Student: The target is ubiquitin-conjugating enzyme E2 variant 2, from Protostomia.

Target sequence: MASNSYKVPRNFQLLRELEEAEKGCGDGSISWGLLHADDMQLNCWSCLIIGPPGTNFENRVYTLILECGVNYPIEPPSAKFVTKIRMKEVNDQTGVVDLRLLHMQSRSNSSPYSINGVLQEIRNAMTSKENRKLSQPPEGSSF

Starting minibinder: SLNPFKSREERDRFLDRLIIEMLKDFKEAIENDEIESEEQLEEQLKFFEERGGSLSPEGEKLLKEIEELIKKREAQ

Co-folded model of the target and the binder:
């Protein structure tokens, strides 16, 4: 029947993620932080992805906005690029990411989503053969 | 960087307010018997206890009240 594998409350998850962001995790290719200093609901997140080596995205800085809704982390955040990008998974008019097109582990099991996980999967998709073929808009332009 | 706070003091005030709200919600959930399992209770309590050194006086008071409430529940 319905699983309760997501027993961690939304606020606990997001506070841990805020603290993780302050410490700086990983190799620096992904980072995130709260967008507004008065956002007590921890809804909106400014995020940054460095384009992977060996791709048309290499060393470019991509800014995204993630929004964690009331059902986060059971449901994924929404994600939208601020920096222009051409990717199969991204609407080239709006910058909105179609998370259904990503290989998200939470889609295939009951594990909750995370900001780090979503950003890593977006960056991983940049390395696909389909996305490597796409010519990119001018570096640093915005939607 | 990706830090919205203009100062360490602003960041600390924001987190203190957030933690206080979370402690109040946790206490109320215990009082209303709304915690789904002993495992969830222990995990939530551990979450706050790990932050004990950085709690404001109000936060410390709330945490102690929660710890006493849990002891009363276990004695029943």
């Amino acid at each position: 029947m319905a699983s309760n594998s997501y027993k961690v409350p939304r606020n606990f998850q997001l506070l841990r993620e805020l603290e993780e962001a302050e410490k700086g995790c990983g190799d620096g290719s992904i980072s995130w932080g709260l967008l507004h200093a008065d956002d007590m609901q921890l809804n909106c997140w400014s995020c940054l992805i460095i384009g992977p080596p060996g791709t048309n995205f290499e060393n470019r800085v991509y800014t995204l906005i993630l929004e964690c809704g009331v059902n986060y982390p059971i449901e994924p955040p929404s994600a939208k690029f601020v920096t222009k990008i051409r990717m199969k998974e991204v609407n080239d008019q709006t910058g909105v990411v179609d998370l259904r097109l990503l290989h998200m582990q939470s889609r295939s099991n009951s594990s909750p989503y995370s900001i780090n996980g979503v950003l890593q999967e977006i960056r991983n998709a940049m390395t696909s053969k389909e996305n490597r073929k796409l010519s990119q808009p001018p570096e640093g332009s915005s939607f | 960087s990706l830090n919205p706070f203009k100062s360490r003091e602003e960041r600390d005030r924001f987190l203190d307010r957030l933690i206080i709200e979370m402690l109040k919600d946790f206490k109320e959930a215990i009082e209303n018997d709304e915690i789904e399992s002993e495992e969830q209770l222990e995990e939530q309590l551990k979450f706050f206890e790990e932050r004990g050194g950085s709690l404001s006086p109000e936060g410390e008071k709330l945490l102690k009240e929660i710890e006493e409430l849990i002891k009363k529940r276990e004695a029943q």

Tutor: Every structure and binding effect here is computed, not measured.

Student: The first step changes the binder's first helix: isoleucine in place of Glu10, lysine in place of Leu18 and isoleucine in place of Met22. Glu10 grazes the target's Ala37, Leu18 meets its Leu42, and Met22 its Asn11, Phe12 and Leu15.

Tutor: Predicted binding is much weaker. Ile10 holds no contact, Lys18 lies against target Met40 and Leu42, and Ile22 misses Phe12. The binder shifts, and its Leu2 loses its contacts. A charge among nonpolar groups and a shorter reach at 22 may both hurt.

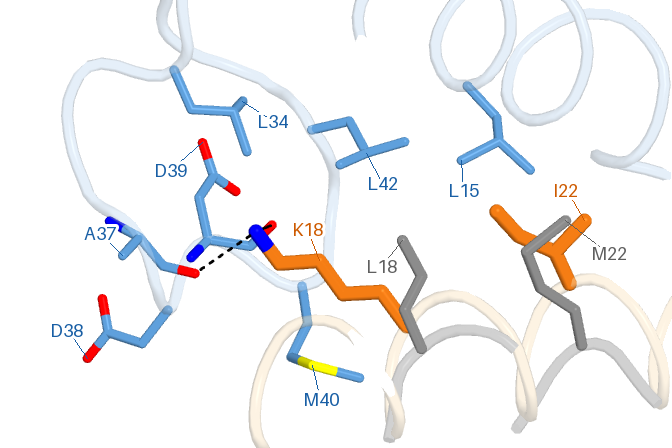
Lysine in place of Leu18 and isoleucine in place of Met22 near target Leu15, Met40 and Leu42, with old side chains gray, new ones orange and target residues blue. Throughout, dashed lines are the polar contacts of just the one model drawn; the text counts only contacts that most of the models share.

Student: Back on the starting design, what about glutamine in place of Leu2, tyrosine in place of Arg17 and serine in place of Met22? Leu2, in the opening loop, rests on target Trp32, Ser46 and Cys47; Arg17 rests on target Met40.

Tutor: That is predicted to be deleterious. Gln2 trades its packing for a hydrogen bond to the backbone of target Gly33, Tyr17 keeps Met40, and Ser22 only skims Asn11 and Leu15. Lost packing probably outweighs the bond.

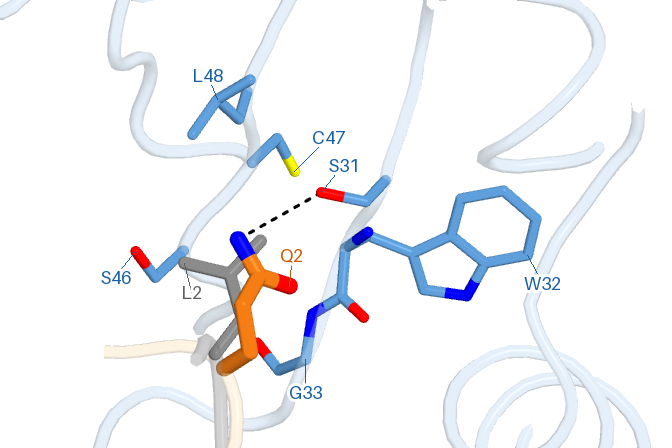
Glutamine in place of Leu2, beside target Trp32, Gly33 and Cys47.

Student: Next come leucine in place of Phe5 and methionine in place of both Phe47 and Phe48. Phe5 touches target Ala37. The other two, in the second helix, meet target Phe12, with Phe47 also reaching Leu15 and Arg16.

Tutor: The predicted effect is strongly negative. Leu5 has no lasting contact, and the binder's opening loop loosens. Both methionines keep Phe12, but Met47 misses Leu15. Broad rings may cover these surfaces better, though the three substitutions cannot be separated.

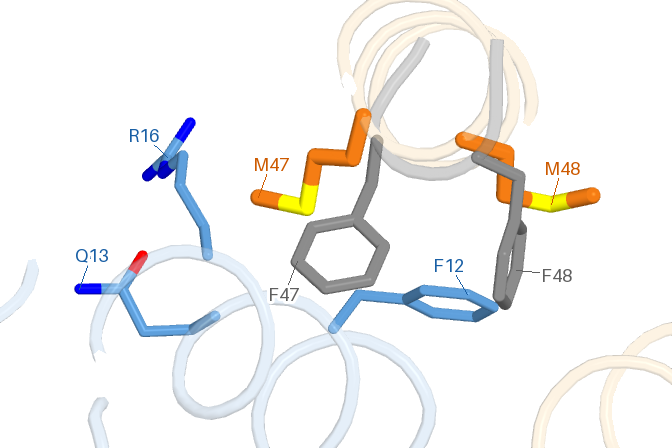
Methionine in place of Phe47 and Phe48 near target Phe12 and Arg16, with the old binder overlaid on the new pose.

Student: And tryptophan in place of Phe5, with methionine in place of Glu21, a first-helix residue that brushes target Met40?

Tutor: The pair is predicted to be neutral. Trp5 contacts target Leu18, Leu34 and Ala37 and hydrogen-bonds to Ala37's backbone, while Met21 stays peripheral. The extra contacts don't explain the unchanged prediction.

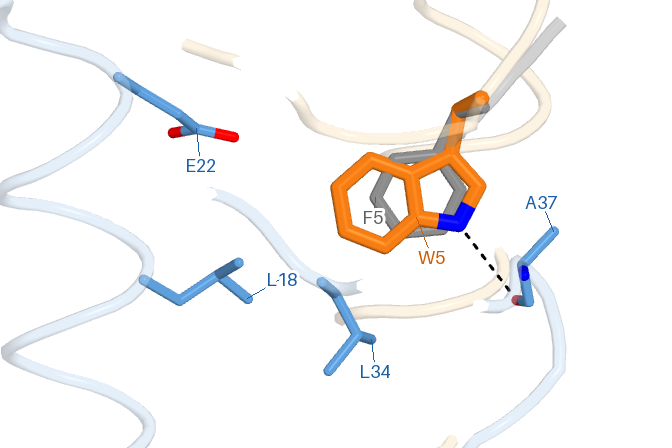
Tryptophan in place of Phe5, among target Leu18, Leu34 and Ala37.

Student: Suppose we put glutamate in place of Leu2, alanine in place of Pro4 and phenylalanine in place of Arg17. Pro4, also in the opening loop, lies on target Leu34, His36 and Ala37.

Tutor: This design is far less likely to bind, by the model. Glu2 hardly touches the target, Ala4 loses Leu34, and Phe17 keeps Met40. The loop plausibly suffers from both lost packing and the loss of proline's rigidity.

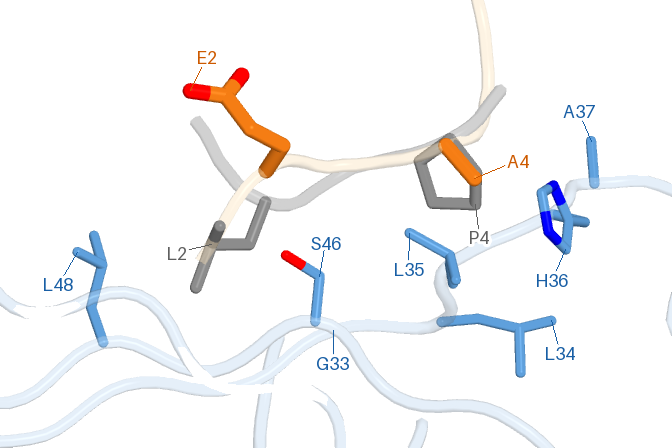
Glutamate in place of Leu2 and alanine in place of Pro4, near target Leu34, His36 and Ser46.

Student: What of tryptophan in place of Phe14, asparagine in place of Glu21 and glycine in place of Ser37? Phe14, in the first helix, nestles against target Leu34, Ala37 through Met40, and Leu42. Ser37 is in a loop without target contacts.

Tutor: Predicted binding is about the same. Trp14 gives up target Asp38 and Asp39 but gains Leu18 and a hydrogen bond to Ala37's backbone, perhaps an even trade. Asn21 only brushes Met40, and Gly37 touches nothing.

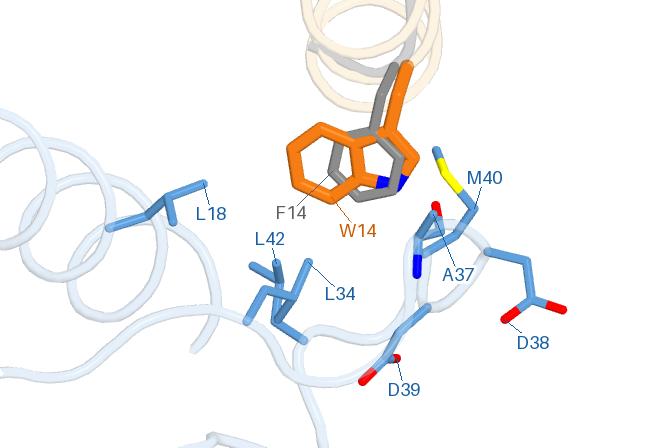
Tryptophan in place of Phe14, among target Leu18, Leu34, Met40 and Leu42.

Student: Then there is threonine in place of Asn3, in the opening loop, and leucine in place of Glu74, in the third helix. Neither original holds a target contact.

Tutor: They are predicted to boost binding, and both enter the working design. Thr3 grazes target Leu34, Leu74 stays clear, and binder Pro4 picks up target Leu35. Threonine might settle the loop, but the contacts explain little, and neither substitution is tested alone.

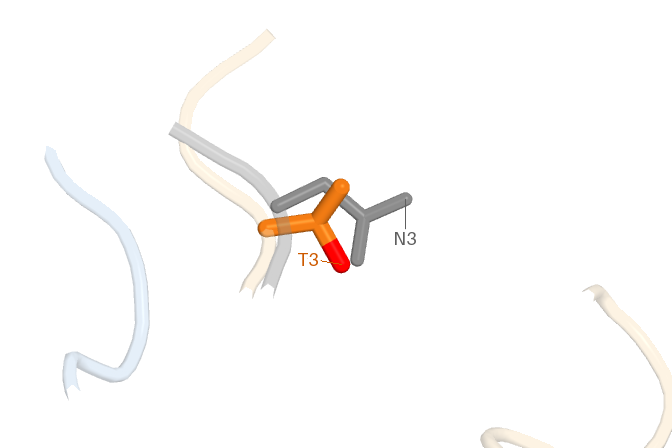
Threonine in place of Asn3, with no target residue close enough to draw.

Student: On that design, how about asparagine in place of Leu2, tryptophan in place of Phe5 and alanine in place of Gln40? Leu2 now lies on target Ser31, Trp32 and Cys47, Phe5 on Ala37, and Gln40, in the second helix, on Tyr6.

Tutor: There is no appreciable predicted effect, so the working design stays. Asn2 meets target Trp32 and Gly33 and hydrogen-bonds to Ser46's backbone. Trp5 repeats its earlier contacts, and Ala40 keeps Tyr6. Position 2 can apparently be polar if it stays engaged, although Trp5 could mask a cost.

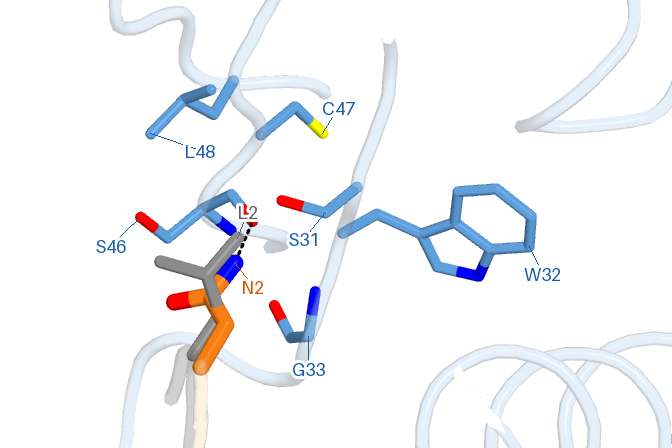
Asparagine in place of Leu2, beside target Trp32, Gly33 and Ser46.

Student: Take serine in place of Arg11 and tryptophan in place of Gln44. Arg11, in the first helix, forms a salt bridge with target Glu22. Gln44, in the second, hydrogen-bonds to target Tyr6 and contacts Pro9 and Phe12.

Tutor: Predicted binding is weaker. Ser11 scarcely reaches Glu22, and Trp44 keeps the packing without the hydrogen bond. Losing either polar link could be responsible.

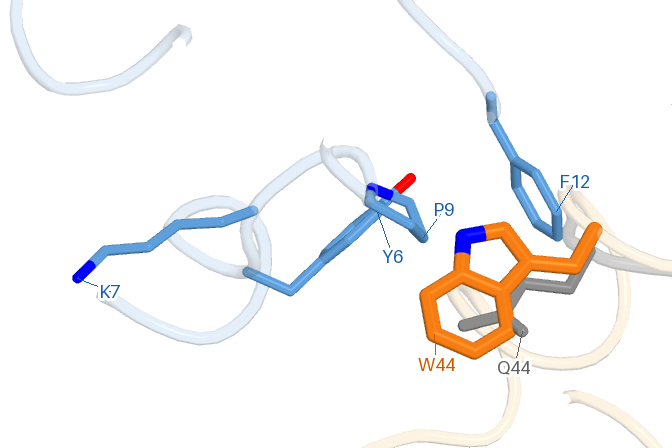
Tryptophan in place of Gln44, near target Tyr6, Pro9 and Phe12.

Student: What happens with leucine in place of Pro4 and arginine in place of Glu43? Pro4 now spans target Leu34 through Ala37, while Glu43, in the second helix, skims target Tyr6.

Tutor: These are predicted to diminish binding sharply. Leu4 loses only Leu35, and Arg43 has no stable contact. Such small losses suggest that proline's hold on the loop's shape matters, though the charge reversal may contribute.

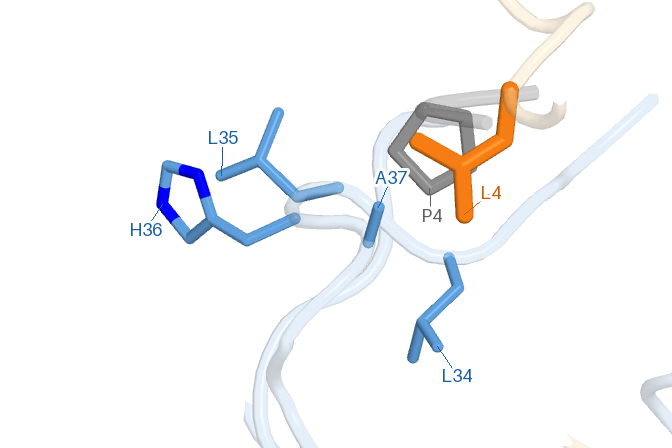
Leucine in place of Pro4, along target Leu34 through Ala37.

Student: Consider methionine in place of Leu15, arginine in place of Glu21 and methionine in place of Phe47. The binder's Leu15, in the first helix, lightly touches the target's Leu15 and Leu18; Glu21 brushes Met40, and Phe47 covers Phe12, Leu15 and Arg16.

Tutor: The predicted effect is negative. Met15 settles against target Leu15, Leu18 and Glu19, and Arg21 remains marginal, but Met47 keeps only Phe12. The missing ring is the likeliest cost.

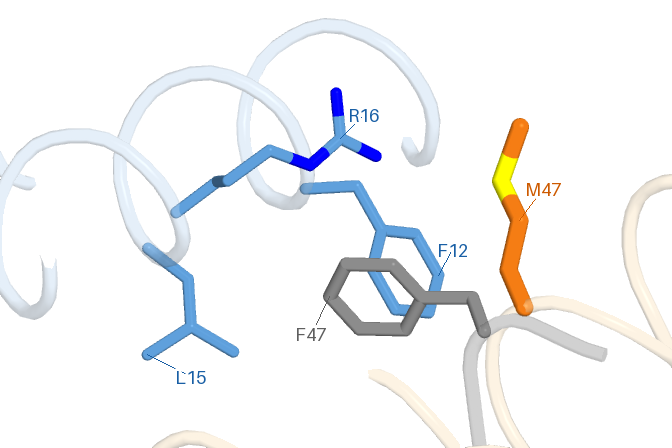
Methionine in place of Phe47, near target Phe12, Leu15 and Arg16.

Student: And glutamine in place of Phe5, with arginine in place of Phe48? Those rings touch target Ala37 and Phe12, respectively.

Tutor: By the model, the result is much less likely to bind. Neither new residue holds a contact, the binder moves, and its Pro4 loses target Leu34, Leu35 and His36. Polar side chains seem ill suited to these nonpolar patches.

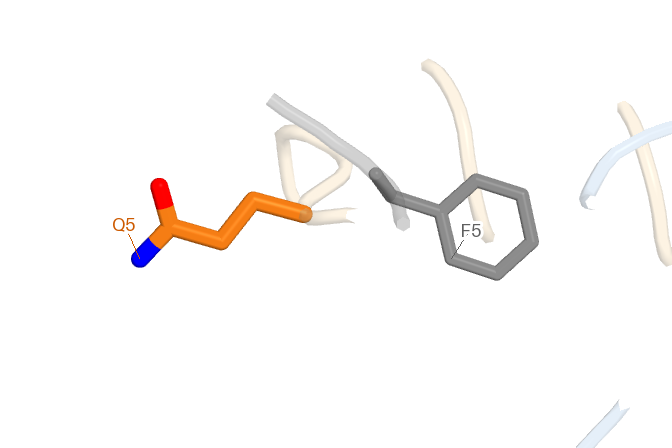
Glutamine in place of Phe5, with the old binder overlaid on the new pose and no target residue near enough to draw.

Student: What about alanine in place of Pro4 and tyrosine in place of Phe47, which sit on the target's Leu34 stretch and Phe12 patch, respectively?

Tutor: That is predicted to be highly deleterious. Ala4 loses target Leu34 and Leu35, while Tyr47 keeps Phe12 and Leu15 but not Arg16. Every replacement of Pro4 so far accompanies a large predicted drop, pointing to the proline, though tyrosine's hydroxyl is not cleared.

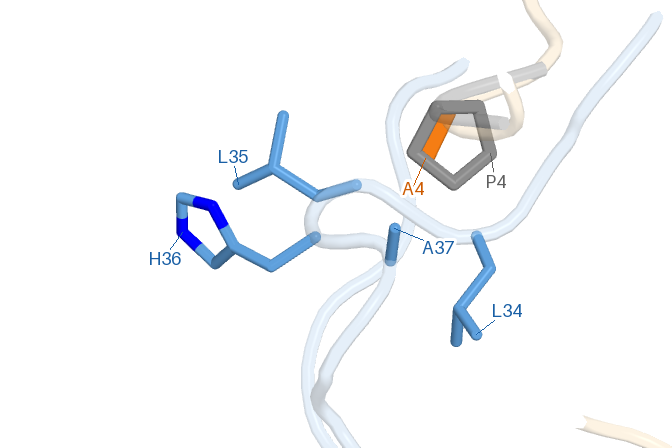
Alanine in place of Pro4, near target Leu34, His36 and Ala37.

Student: Now we have tryptophan in place of Phe5, methionine in place of Glu21 and alanine in place of Gly52. Phe5 meets target Ala37 and Glu21 brushes Met40; Gly52, in the loop after the second helix, has no contact.

Tutor: Predicted binding is stronger, and all three join the working design. Trp5 again reaches target Leu18 and Leu34 and bonds to Ala37's backbone. Met21 skims Asn11, Met40 and Gln41, and Ala52 touches nothing. The first two were neutral together earlier, so the gain may depend on Ala52 stiffening its loop, or on Thr3 and Leu74 being present.

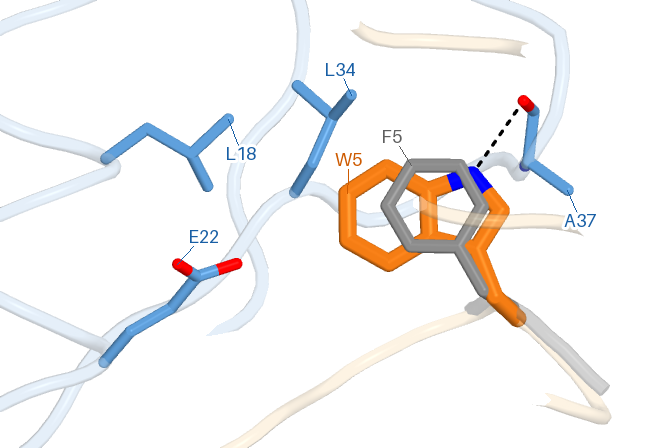
Tryptophan in place of Phe5, beside target Leu18, Glu22, Leu34 and Ala37.

Student: From there, how do methionine in place of Ser1, proline in place of Arg17 and aspartate in place of Glu34 fare? Ser1, at the binder's tip, grazes target Ala21, Arg17 lies on Met40, and Glu34 is a loop residue without contacts.

Tutor: The predicted effect is severely negative. Met1 only skims target Ala21 and Glu22, Asp34 stays clear, and Pro17 nearly loses Met40. Proline lacks the backbone hydrogen a helix needs, so it probably distorts the first helix.

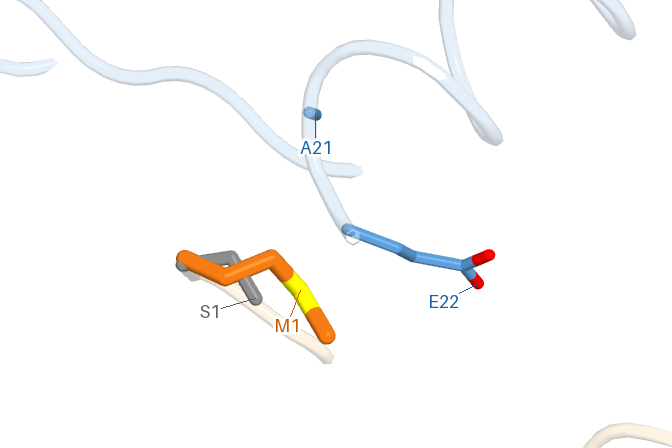
Methionine in place of Ser1, near target Ala21 and Glu22.

Student: And leucine in place of Ile19, with arginine in place of Phe26? Both are in the first helix, where Ile19 now just grazes target Leu15 and Phe26 has no target contact.

Tutor: Predicted binding is essentially unchanged, so neither is kept. Leu19 makes the same light contact, and Arg26 reaches target Phe12. Both probably lie at the interface's tolerant edge.

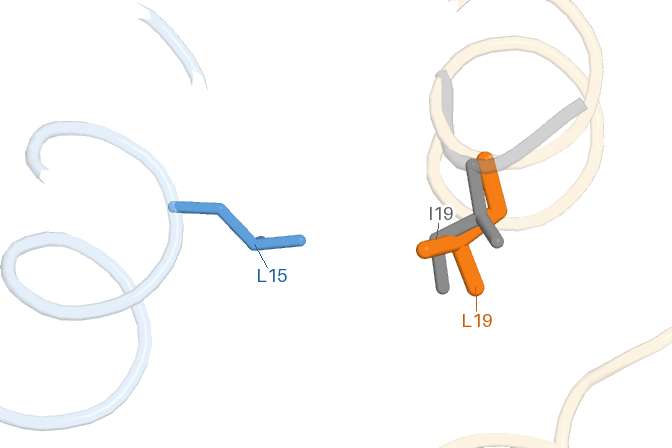
Leucine in place of Ile19, beside target Leu15.

Student: Which design is best overall?

Tutor: The one carrying Thr3, Trp5, Met21, Ala52 and Leu74. It is more likely to bind than the start, by the model, and its interface is confidently predicted.

Final sequence: SLTPWKSREERDRFLDRLIIMMLKDFKEAIENDEIESEEQLEEQLKFFEERAGSLSPEGEKLLKEIEELIKKRLAQ

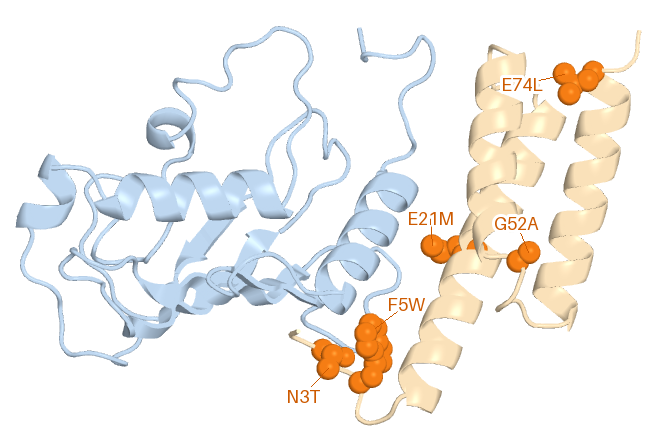
The final complex, with the target pale blue, the binder pale orange and side chains that differ from the start as orange spheres.

Student: So what does this target want from a binder?

Tutor: Judging from combined substitutions, the predictions favor covering two largely nonpolar patches. Around target Leu34, Ala37 and Leu42, they favor proline at binder position 4, large aromatics at 5 and 14, and leucine at 18, with leucine or possibly asparagine at 2 beside target Trp32. Around target Phe12 and Leu15, they favor methionine at 22 and phenylalanines at 47 and 48.

They also favor keeping the polar links from binder Arg11 to target Glu22 and from binder Gln44 to target Tyr6. Binder Arg51 pairs with target Glu19 but is untested. What they disfavor is replacing Pro4, shortening Met22, removing the rings, putting charges at 2, 18 or 48, and placing proline inside the first helix.